The binder covers a patch of strands and loops on a cupin type-2 domain-containing protein from Alphaproteobacteria, where aromatic and aliphatic side chains lie among charged ones. It is an antibody Fv, and numbering runs sequentially along each chain.

Target: MKVWKNGDTAGITPPNHFGGLTVLDVVPFSGSNFSVQVSKAPKGGGGELHHHDDWSQVFYMISGEMTFDTGKERFKLSAGQAVLFEPHDPHYTINEADEESTYLVITVKQ

Starting binder: VH: QVQLQESGPGLVKPSQTLSLTCSFSGFSLTDSFIHVGWIRQPSGKGLEWLAYINSVNAAKYNPSLKSRLTISKDTSKNQVSLKITSVTAADTAVYFCARLESFVFDYWGQGTLVTVSS VL: DIQMTQSTSSLSASVGDRVTITCRASQRIDGYLAWYQQKPGKAVKLLIYYADNLQSGVPSRFSGSGSGTDYTLTISSLQQEDFATYFCQQLLDLPKTFGQGTKLEIK

Structure prediction before any mutation:
Amino acid sequence: MKVWKNGDTAGITPPNHFGGLTVLDVVPFSGSNFSVQVSKAPKGGGGELHHHDDWSQVFYMISGEMTFDTGKERFKLSAGQAVLFEPHDPHYTINEADEESTYLVITVKQ
Amino acid sequence: QVQLQESGPGLVKPSQTLSLTCSFSGFSLTDSFIHVGWIRQPSGKGLEWLAYINSVNAAKYNPSLKSRLTISKDTSKNQVSLKITSVTAADTAVYFCARLESFVFDYWGQGTLVTVSS
Amino acid sequence: DIQMTQSTSSLSASVGDRVTITCRASQRIDGYLAWYQQKPGKAVKLLIYYADNLQSGVPSRFSGSGSGTDYTLTISSLQQEDFATYFCQQLLDLPKTFGQGTKLEIK
């Protein structure tokens, strides 16, 4: 059993993210098959086009909204809503709204 | 009707900076899901993506050239510009600008030839 | 990086022929592929997006197919205006990468 308490730990802006988006590692991969991150995106914050070969990702909205573009579809999610990206599901994300969004990103190795 | 047009110097000497401008009409760079980007084609060769930028200055560059590239926009003029520093003969190409929508370049300019020569 | 290969660099055909052009990706792209038409001195034209969707204004004689790593562009009855160079592009990831092109010439 391992316990993580986030305290006042500041997030960072990872590579291939823009617009002031920050990511805080809550449950790191360290010796496990999954991670849990909290992302905060101000207006214009987002993630550049990418996909994963071996990973699934769940985006779960805590507050605010995010817009997702998969090429084939474009849609918005708000609090309590989620999307699953399977391997080879490309996505581009941005917060178009004035309010900062907060969401979980759960990554699972396949 | 969406249109894009490239303008450039025609001829640039080695080691100088190449500056290109894309002027577009029929859309504005205000939707953050639309990008304007640059693709080049050396004579008799394939297409090479260089960079793109959107309305919130989210810029992305081809990693093989990133250290030499700068993309910028002027939203009020409907223009996107590209600079390539320290050019060599390998940078001689036709340069295209294009609109990116939903991962696809749906409208392109006619291209402008740039020759790097002494 | 995802490499796109068009193994045929040029192809000769006559007006009225059925023509196929092939494109292979170095890894699965699962339908995330576009086809473009290029003529000298002209703007490049999008033909097909997401492997099999015809772009608005493109004649219905053009079609796309394929899955995984292997894709084809088909022209069902070749017209005089179809002699051009055709490129594929993967849409899955960055950097944006294109096939080398297939030049379609008059026989």

All structures and outcomes here are computed predictions, untested by experiment. Each mutant is built on and compared with the template, the best design so far.

## Mutant 1

What happens to affinity for the target when heavy-chain H35R is introduced into the starting binder?

Prediction: Affinity rises, and this mutant becomes the template.

The histidine in CDR-H1 rests against target Y92. Arginine keeps that contact and adds a salt bridge to target E48. This charge pairing plausibly drives the gain, although other contacts shift too: heavy-chain S102 gains a hydrogen bond to target D69, while heavy-chain D31 loses its salt bridge to target R74.

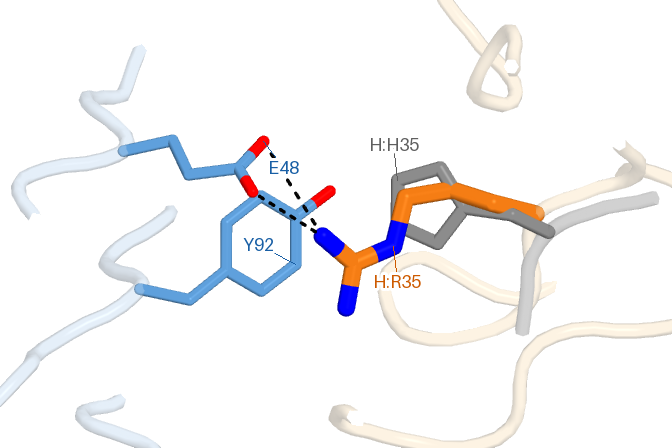
Heavy-chain H35R beside target E48 and Y92, with the old side chain gray, the new one orange and target residues blue. In every panel, a dashed line is a polar contact in that particular model; a bond that most other predictions lack is treated as absent in the text.

## Mutant 2

True or false: heavy-chain R35M with A58M would boost affinity.

Prediction: False; affinity drops sharply.

Methionine cannot form the salt bridge to target E48, and at CDR-H2 position 58 it replaces a small side chain lying against target F18. No reliable binding arrangement emerges, and the two effects cannot be separated.

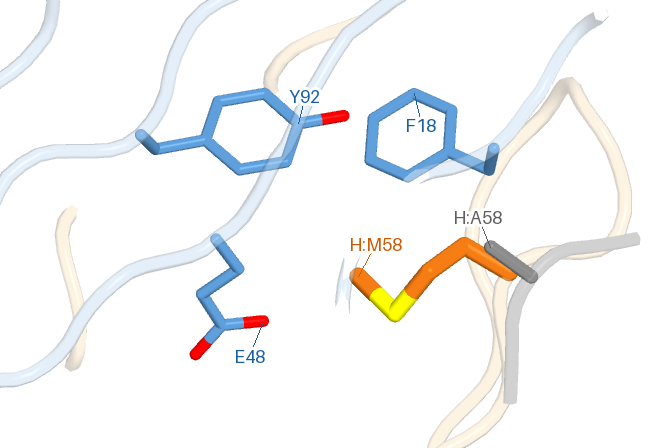
Heavy-chain A58M with target F18, E48 and Y92.

## Mutant 3

Would a mutant with heavy-chain S102L and light-chain D93S bind less well than the template?

Prediction: Yes, far less well.

In the template, the CDR-H3 serine hydrogen-bonds to target D69 and R74, and the CDR-L3 aspartate to target H51. Leucine has no hydroxyl and serine is shorter than aspartate, so either site may suffer, but the mutant's placement is too uncertain to tell.

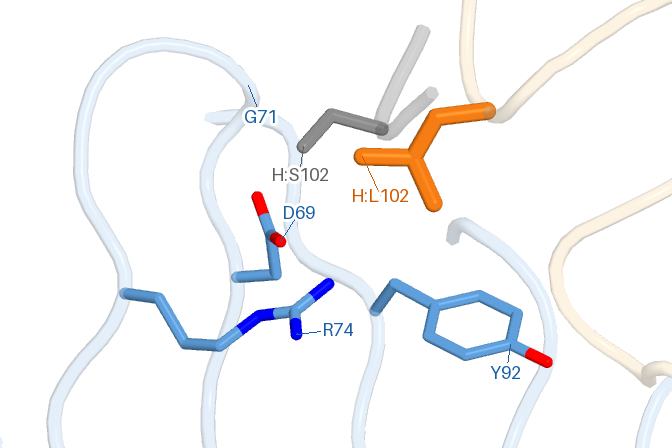
Heavy-chain S102L with target D69, G71, R74 and Y92.

## Mutant 4

Does heavy-chain R35G leave binding intact?

Prediction: No, it impairs binding.

Glycine gives up both the salt bridge to target E48 and the packing against target Y92. Nearby, heavy-chain S32 loses its backbone hydrogen bond to that tyrosine, suggesting that the arginine also helps position its loop.

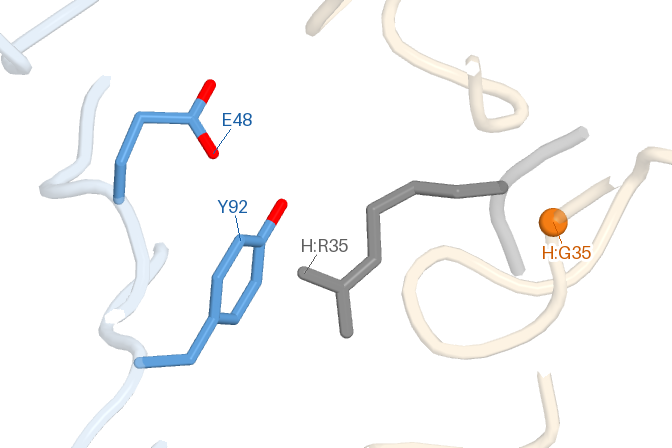
Heavy-chain R35G with target E48 and Y92.

## Mutant 5

What happens to binding when the binder carries heavy-chain F33Y?

Prediction: Binding probably deteriorates.

This CDR-H1 phenylalanine nestles among target T67, D69, R74, Y92, I94 and E96. Tyrosine retains only the contact with R74, perhaps because its hydroxyl cannot fit without displacing the ring.

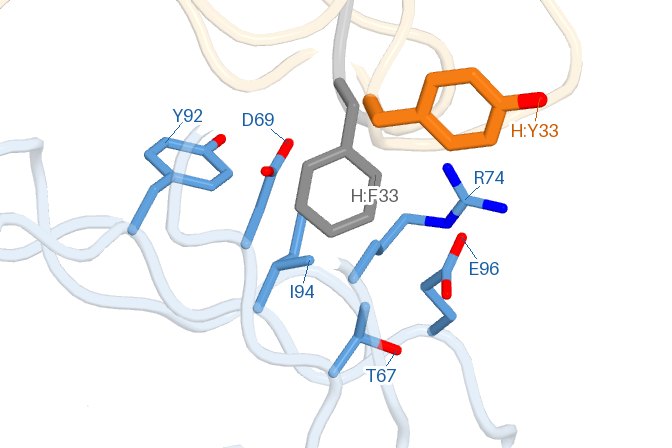
Heavy-chain F33Y with target T67, R74, Y92 and I94.

## Mutant 6

How does affinity respond when heavy-chain F33L is introduced?

Prediction: Affinity falls.

Leucine still touches target D69, R74 and Y92 but misses T67, I94 and E96. Being hydrophobic is apparently not enough: the site seems to need the breadth of a flat ring.

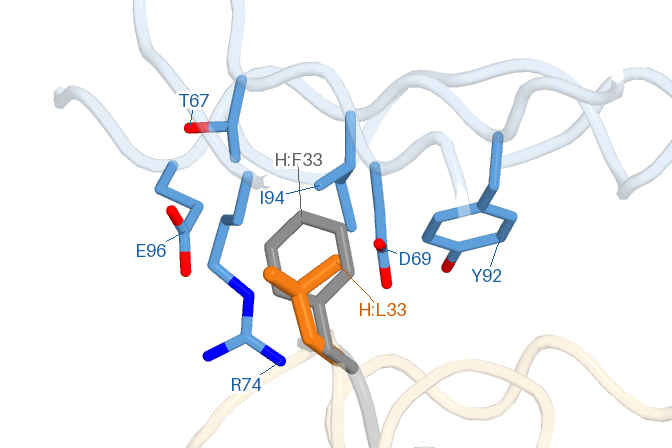
Heavy-chain F33L with target D69, R74, Y92 and I94.

## Mutant 7

True or false: heavy-chain R35W would raise affinity.

Prediction: False; affinity goes down.

Tryptophan reaches both of the arginine's partners, target E48 and Y92, but forms no salt bridge. Together with the histidine and glycine results, this suggests that positive charge matters more here than bulk.

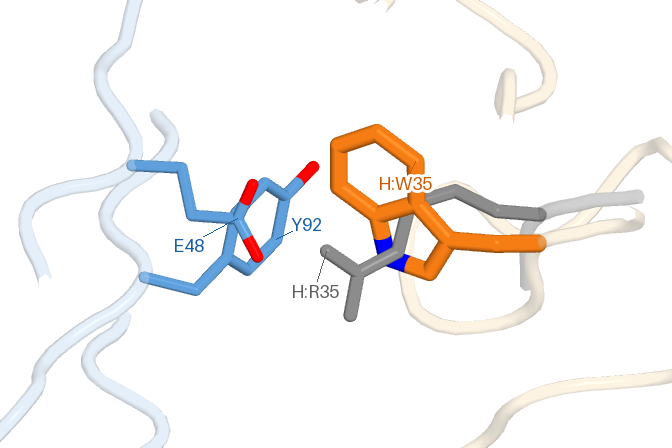
Heavy-chain R35W with target E48 and Y92.

## Mutant 8

Would heavy-chain F103Q with light-chain Y32N bind less well than the template?

Prediction: Yes, by a wide margin.

The original rings, in CDR-H3 and CDR-L1, both lean on target P90. The phenylalanine also covers target T70 and G71, while the tyrosine hydrogen-bonds to the T70 backbone. Smaller polar side chains probably lose this packing, though the mutant cannot be placed with confidence.

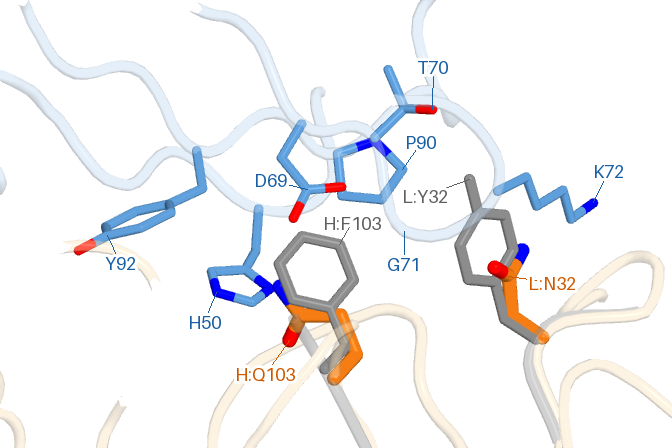
Heavy-chain F103Q and light-chain Y32N, laid onto the template's pose, with target T70, G71, K72 and P90.

## Mutant 9

Do heavy-chain F33W and light-chain Y32S leave binding intact?

Prediction: No, they impair it severely.

Tryptophan may crowd the site beside target Y92, while serine removes the ring that meets target K72 and P90. Without a dependable modelled complex, both explanations remain guesses.

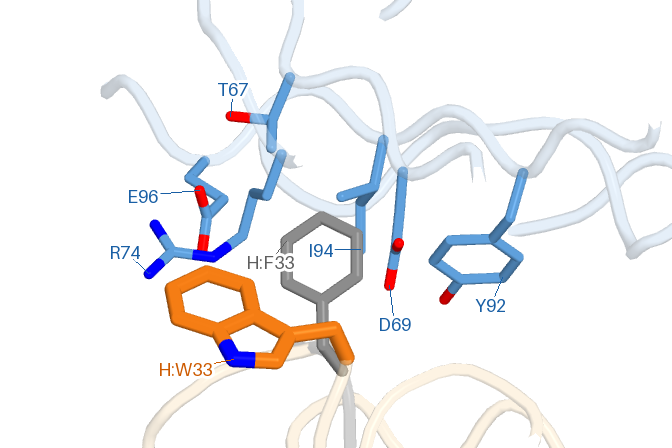
Heavy-chain F33W with target T67, R74, Y92 and I94.

## Mutant 10

What happens to binding with heavy-chain A58V?

Prediction: Binding probably weakens.

Valine keeps alanine's contact with target F18 and adds one with E48, but heavy-chain N54 loses its hydrogen bond to target Y92. The branched side chain may nudge CDR-H2, so an added contact need not be a gain.

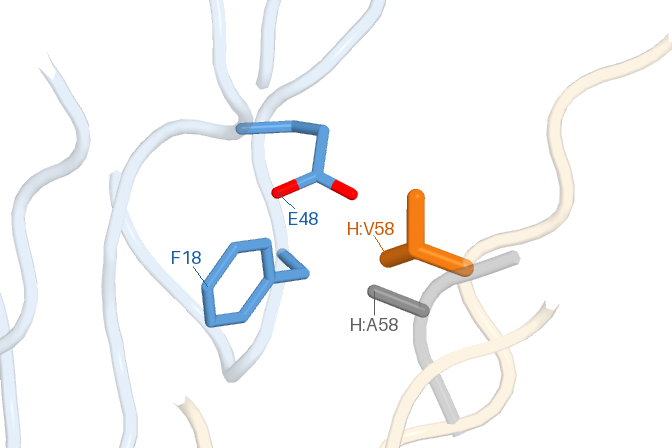
Heavy-chain A58V with target F18 and E48.

## Mutant 11

What does introducing heavy-chain S102T do to affinity?

Prediction: Affinity falls.

Threonine preserves the hydrogen bonds to target D69 and R74 and also presses against D69. However, neighboring heavy-chain E101 loses its salt bridge to target R74, possibly the price of accommodating the extra methyl group.

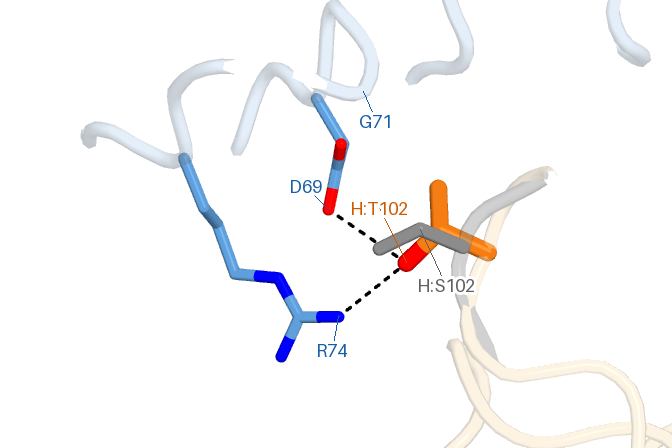
Heavy-chain S102T with target D69, G71 and R74.

## Mutant 12

True or false: heavy-chain F103N with light-chain D93G would boost affinity.

Prediction: False; affinity goes down steeply.

These replacements remove the ring over target T70, G71 and P90 and the side chain that hydrogen-bonds to target H51. Either loss could matter, and the mutant settles into no clear position.

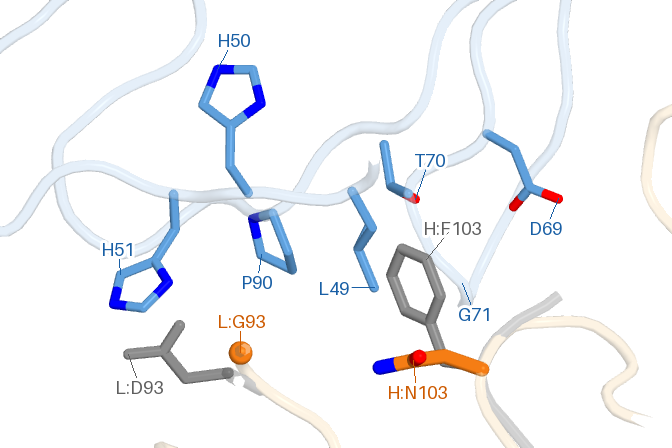
Heavy-chain F103N and light-chain D93G with target H51, T70, G71 and P90.

## Mutant 13

Would heavy-chain Y52K with light-chain L92F bind less well than the template?

Prediction: No, about as well, and the template is unchanged.

In CDR-H2, lysine exchanges a hydrogen bond to target E48 for a salt bridge. In CDR-L3, phenylalanine keeps target P90 and trades H51 for H88. Heavy-chain K60 and light-chain D93 each lose some packing, so gains and losses may cancel.

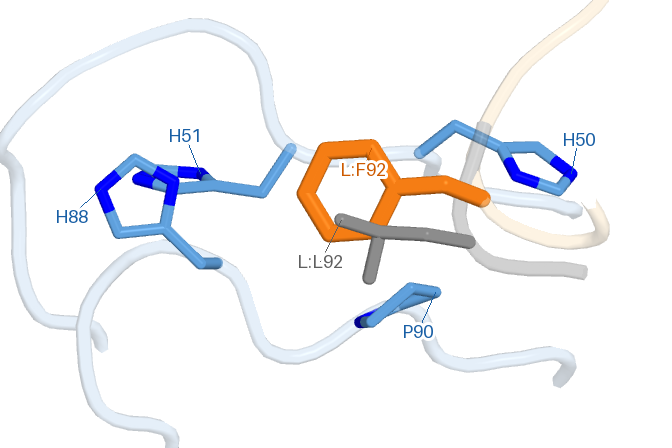
Light-chain L92F with target H50, H51, H88 and P90.

## Mutant 14

Does heavy-chain R35W with V56L leave binding intact?

Prediction: No, it greatly impairs binding.

R35W alone already forfeits the salt bridge to target E48. The larger drop here hints that leucine fits poorly where the CDR-H2 valine meets target F18, though the structure is too uncertain to confirm it.

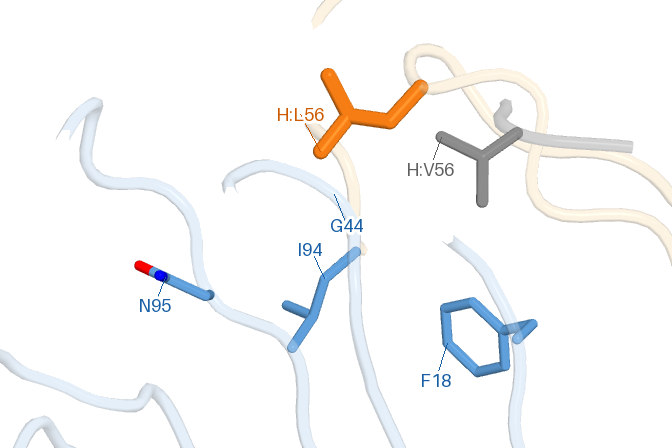
Heavy-chain V56L with target F18, G44 and I94.

## Mutant 15

What happens to binding when the binder carries heavy-chain A58L and light-chain Y50F?

Prediction: Binding probably stays level, and neither replacement is kept.

Leucine extends from target F18 to N16 and E48. The CDR-L2 ring still lies against target G71 and K72 but loses its hydrogen bond to the G71 backbone. As with A58V, heavy-chain N54 releases target Y92, so that loss alone may not explain valine's result.

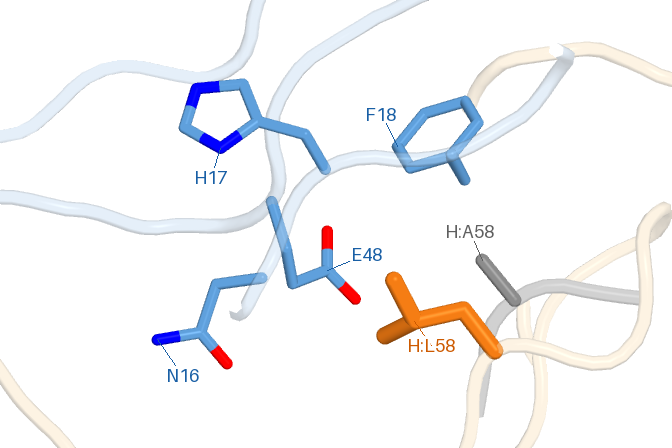
Heavy-chain A58L with target N16, F18 and E48.

## Mutant 16

What happens to affinity when heavy-chain K60L and light-chain L92I are introduced?

Prediction: Affinity rises, and both join H35R in the template.

In CDR-H2, leucine replaces lysine's hydrogen bond to target N16 with packing and stays against target E48. Isoleucine keeps target H51 and P90 and adds H88, which light-chain R28 now touches too. A closer fit may explain the gain, but neither replacement can be credited alone.

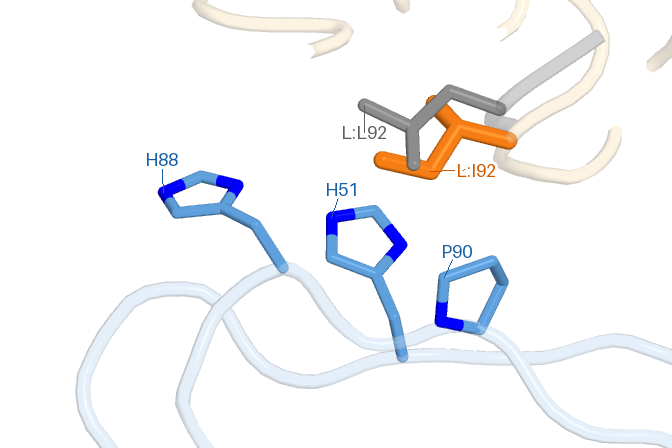
Light-chain L92I with target H51, H88 and P90.

## Mutant 17

True or false: heavy-chain S55F with V56A would boost affinity.

Prediction: True, affinity goes up, and both replacements are kept.

The CDR-H2 serine has no consistent partner, whereas phenylalanine reaches target F18, G44 and I94. Alanine retains valine's contact with target F18. The pair may work together, with the smaller neighbor leaving room for the ring to cover a hydrophobic patch.

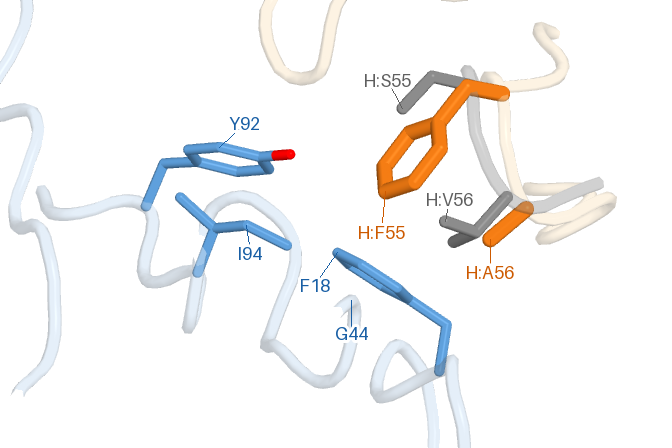
Heavy-chain S55F and V56A with target F18, G44, Y92 and I94.

## What this target favors

The best design is mutant 17, carrying heavy-chain H35R, S55F, V56A and K60L with light-chain L92I. It is predicted to bind far better than the starting binder, through a confidently modelled interface.

Final binder: VH: QVQLQESGPGLVKPSQTLSLTCSFSGFSLTDSFIRVGWIRQPSGKGLEWLAYINFANAALYNPSLKSRLTISKDTSKNQVSLKITSVTAADTAVYFCARLESFVFDYWGQGTLVTVSS VL: DIQMTQSTSSLSASVGDRVTITCRASQRIDGYLAWYQQKPGKAVKLLIYYADNLQSGVPSRFSGSGSGTDYTLTISSLQQEDFATYFCQQLIDLPKTFGQGTKLEIK

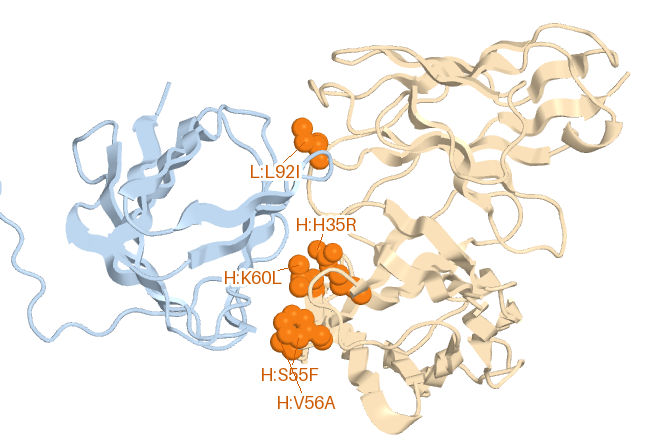
The final complex, with the target pale blue, the binder pale orange and side chains that differ from the start as orange spheres.

In the heavy chain, the predictions most clearly favor phenylalanine at 33 against the target's strands, arginine at 35 to pair with target E48, and a small serine at 102 beside target D69. Paired replacements give less direct support for an aromatic 55 with a small 56 near target F18, and for aliphatic side chains at heavy-chain 60 and light-chain 92. They also favor keeping the rings of heavy-chain F103 and light-chain Y32 around target P90, and light-chain D93 bonded to target H51.

The changes to avoid, by these predictions, include removing the charge at heavy-chain 35 and resizing the side chain at heavy-chain 33. Even the modest extra bulk of heavy-chain A58V or S102T is expected to weaken binding.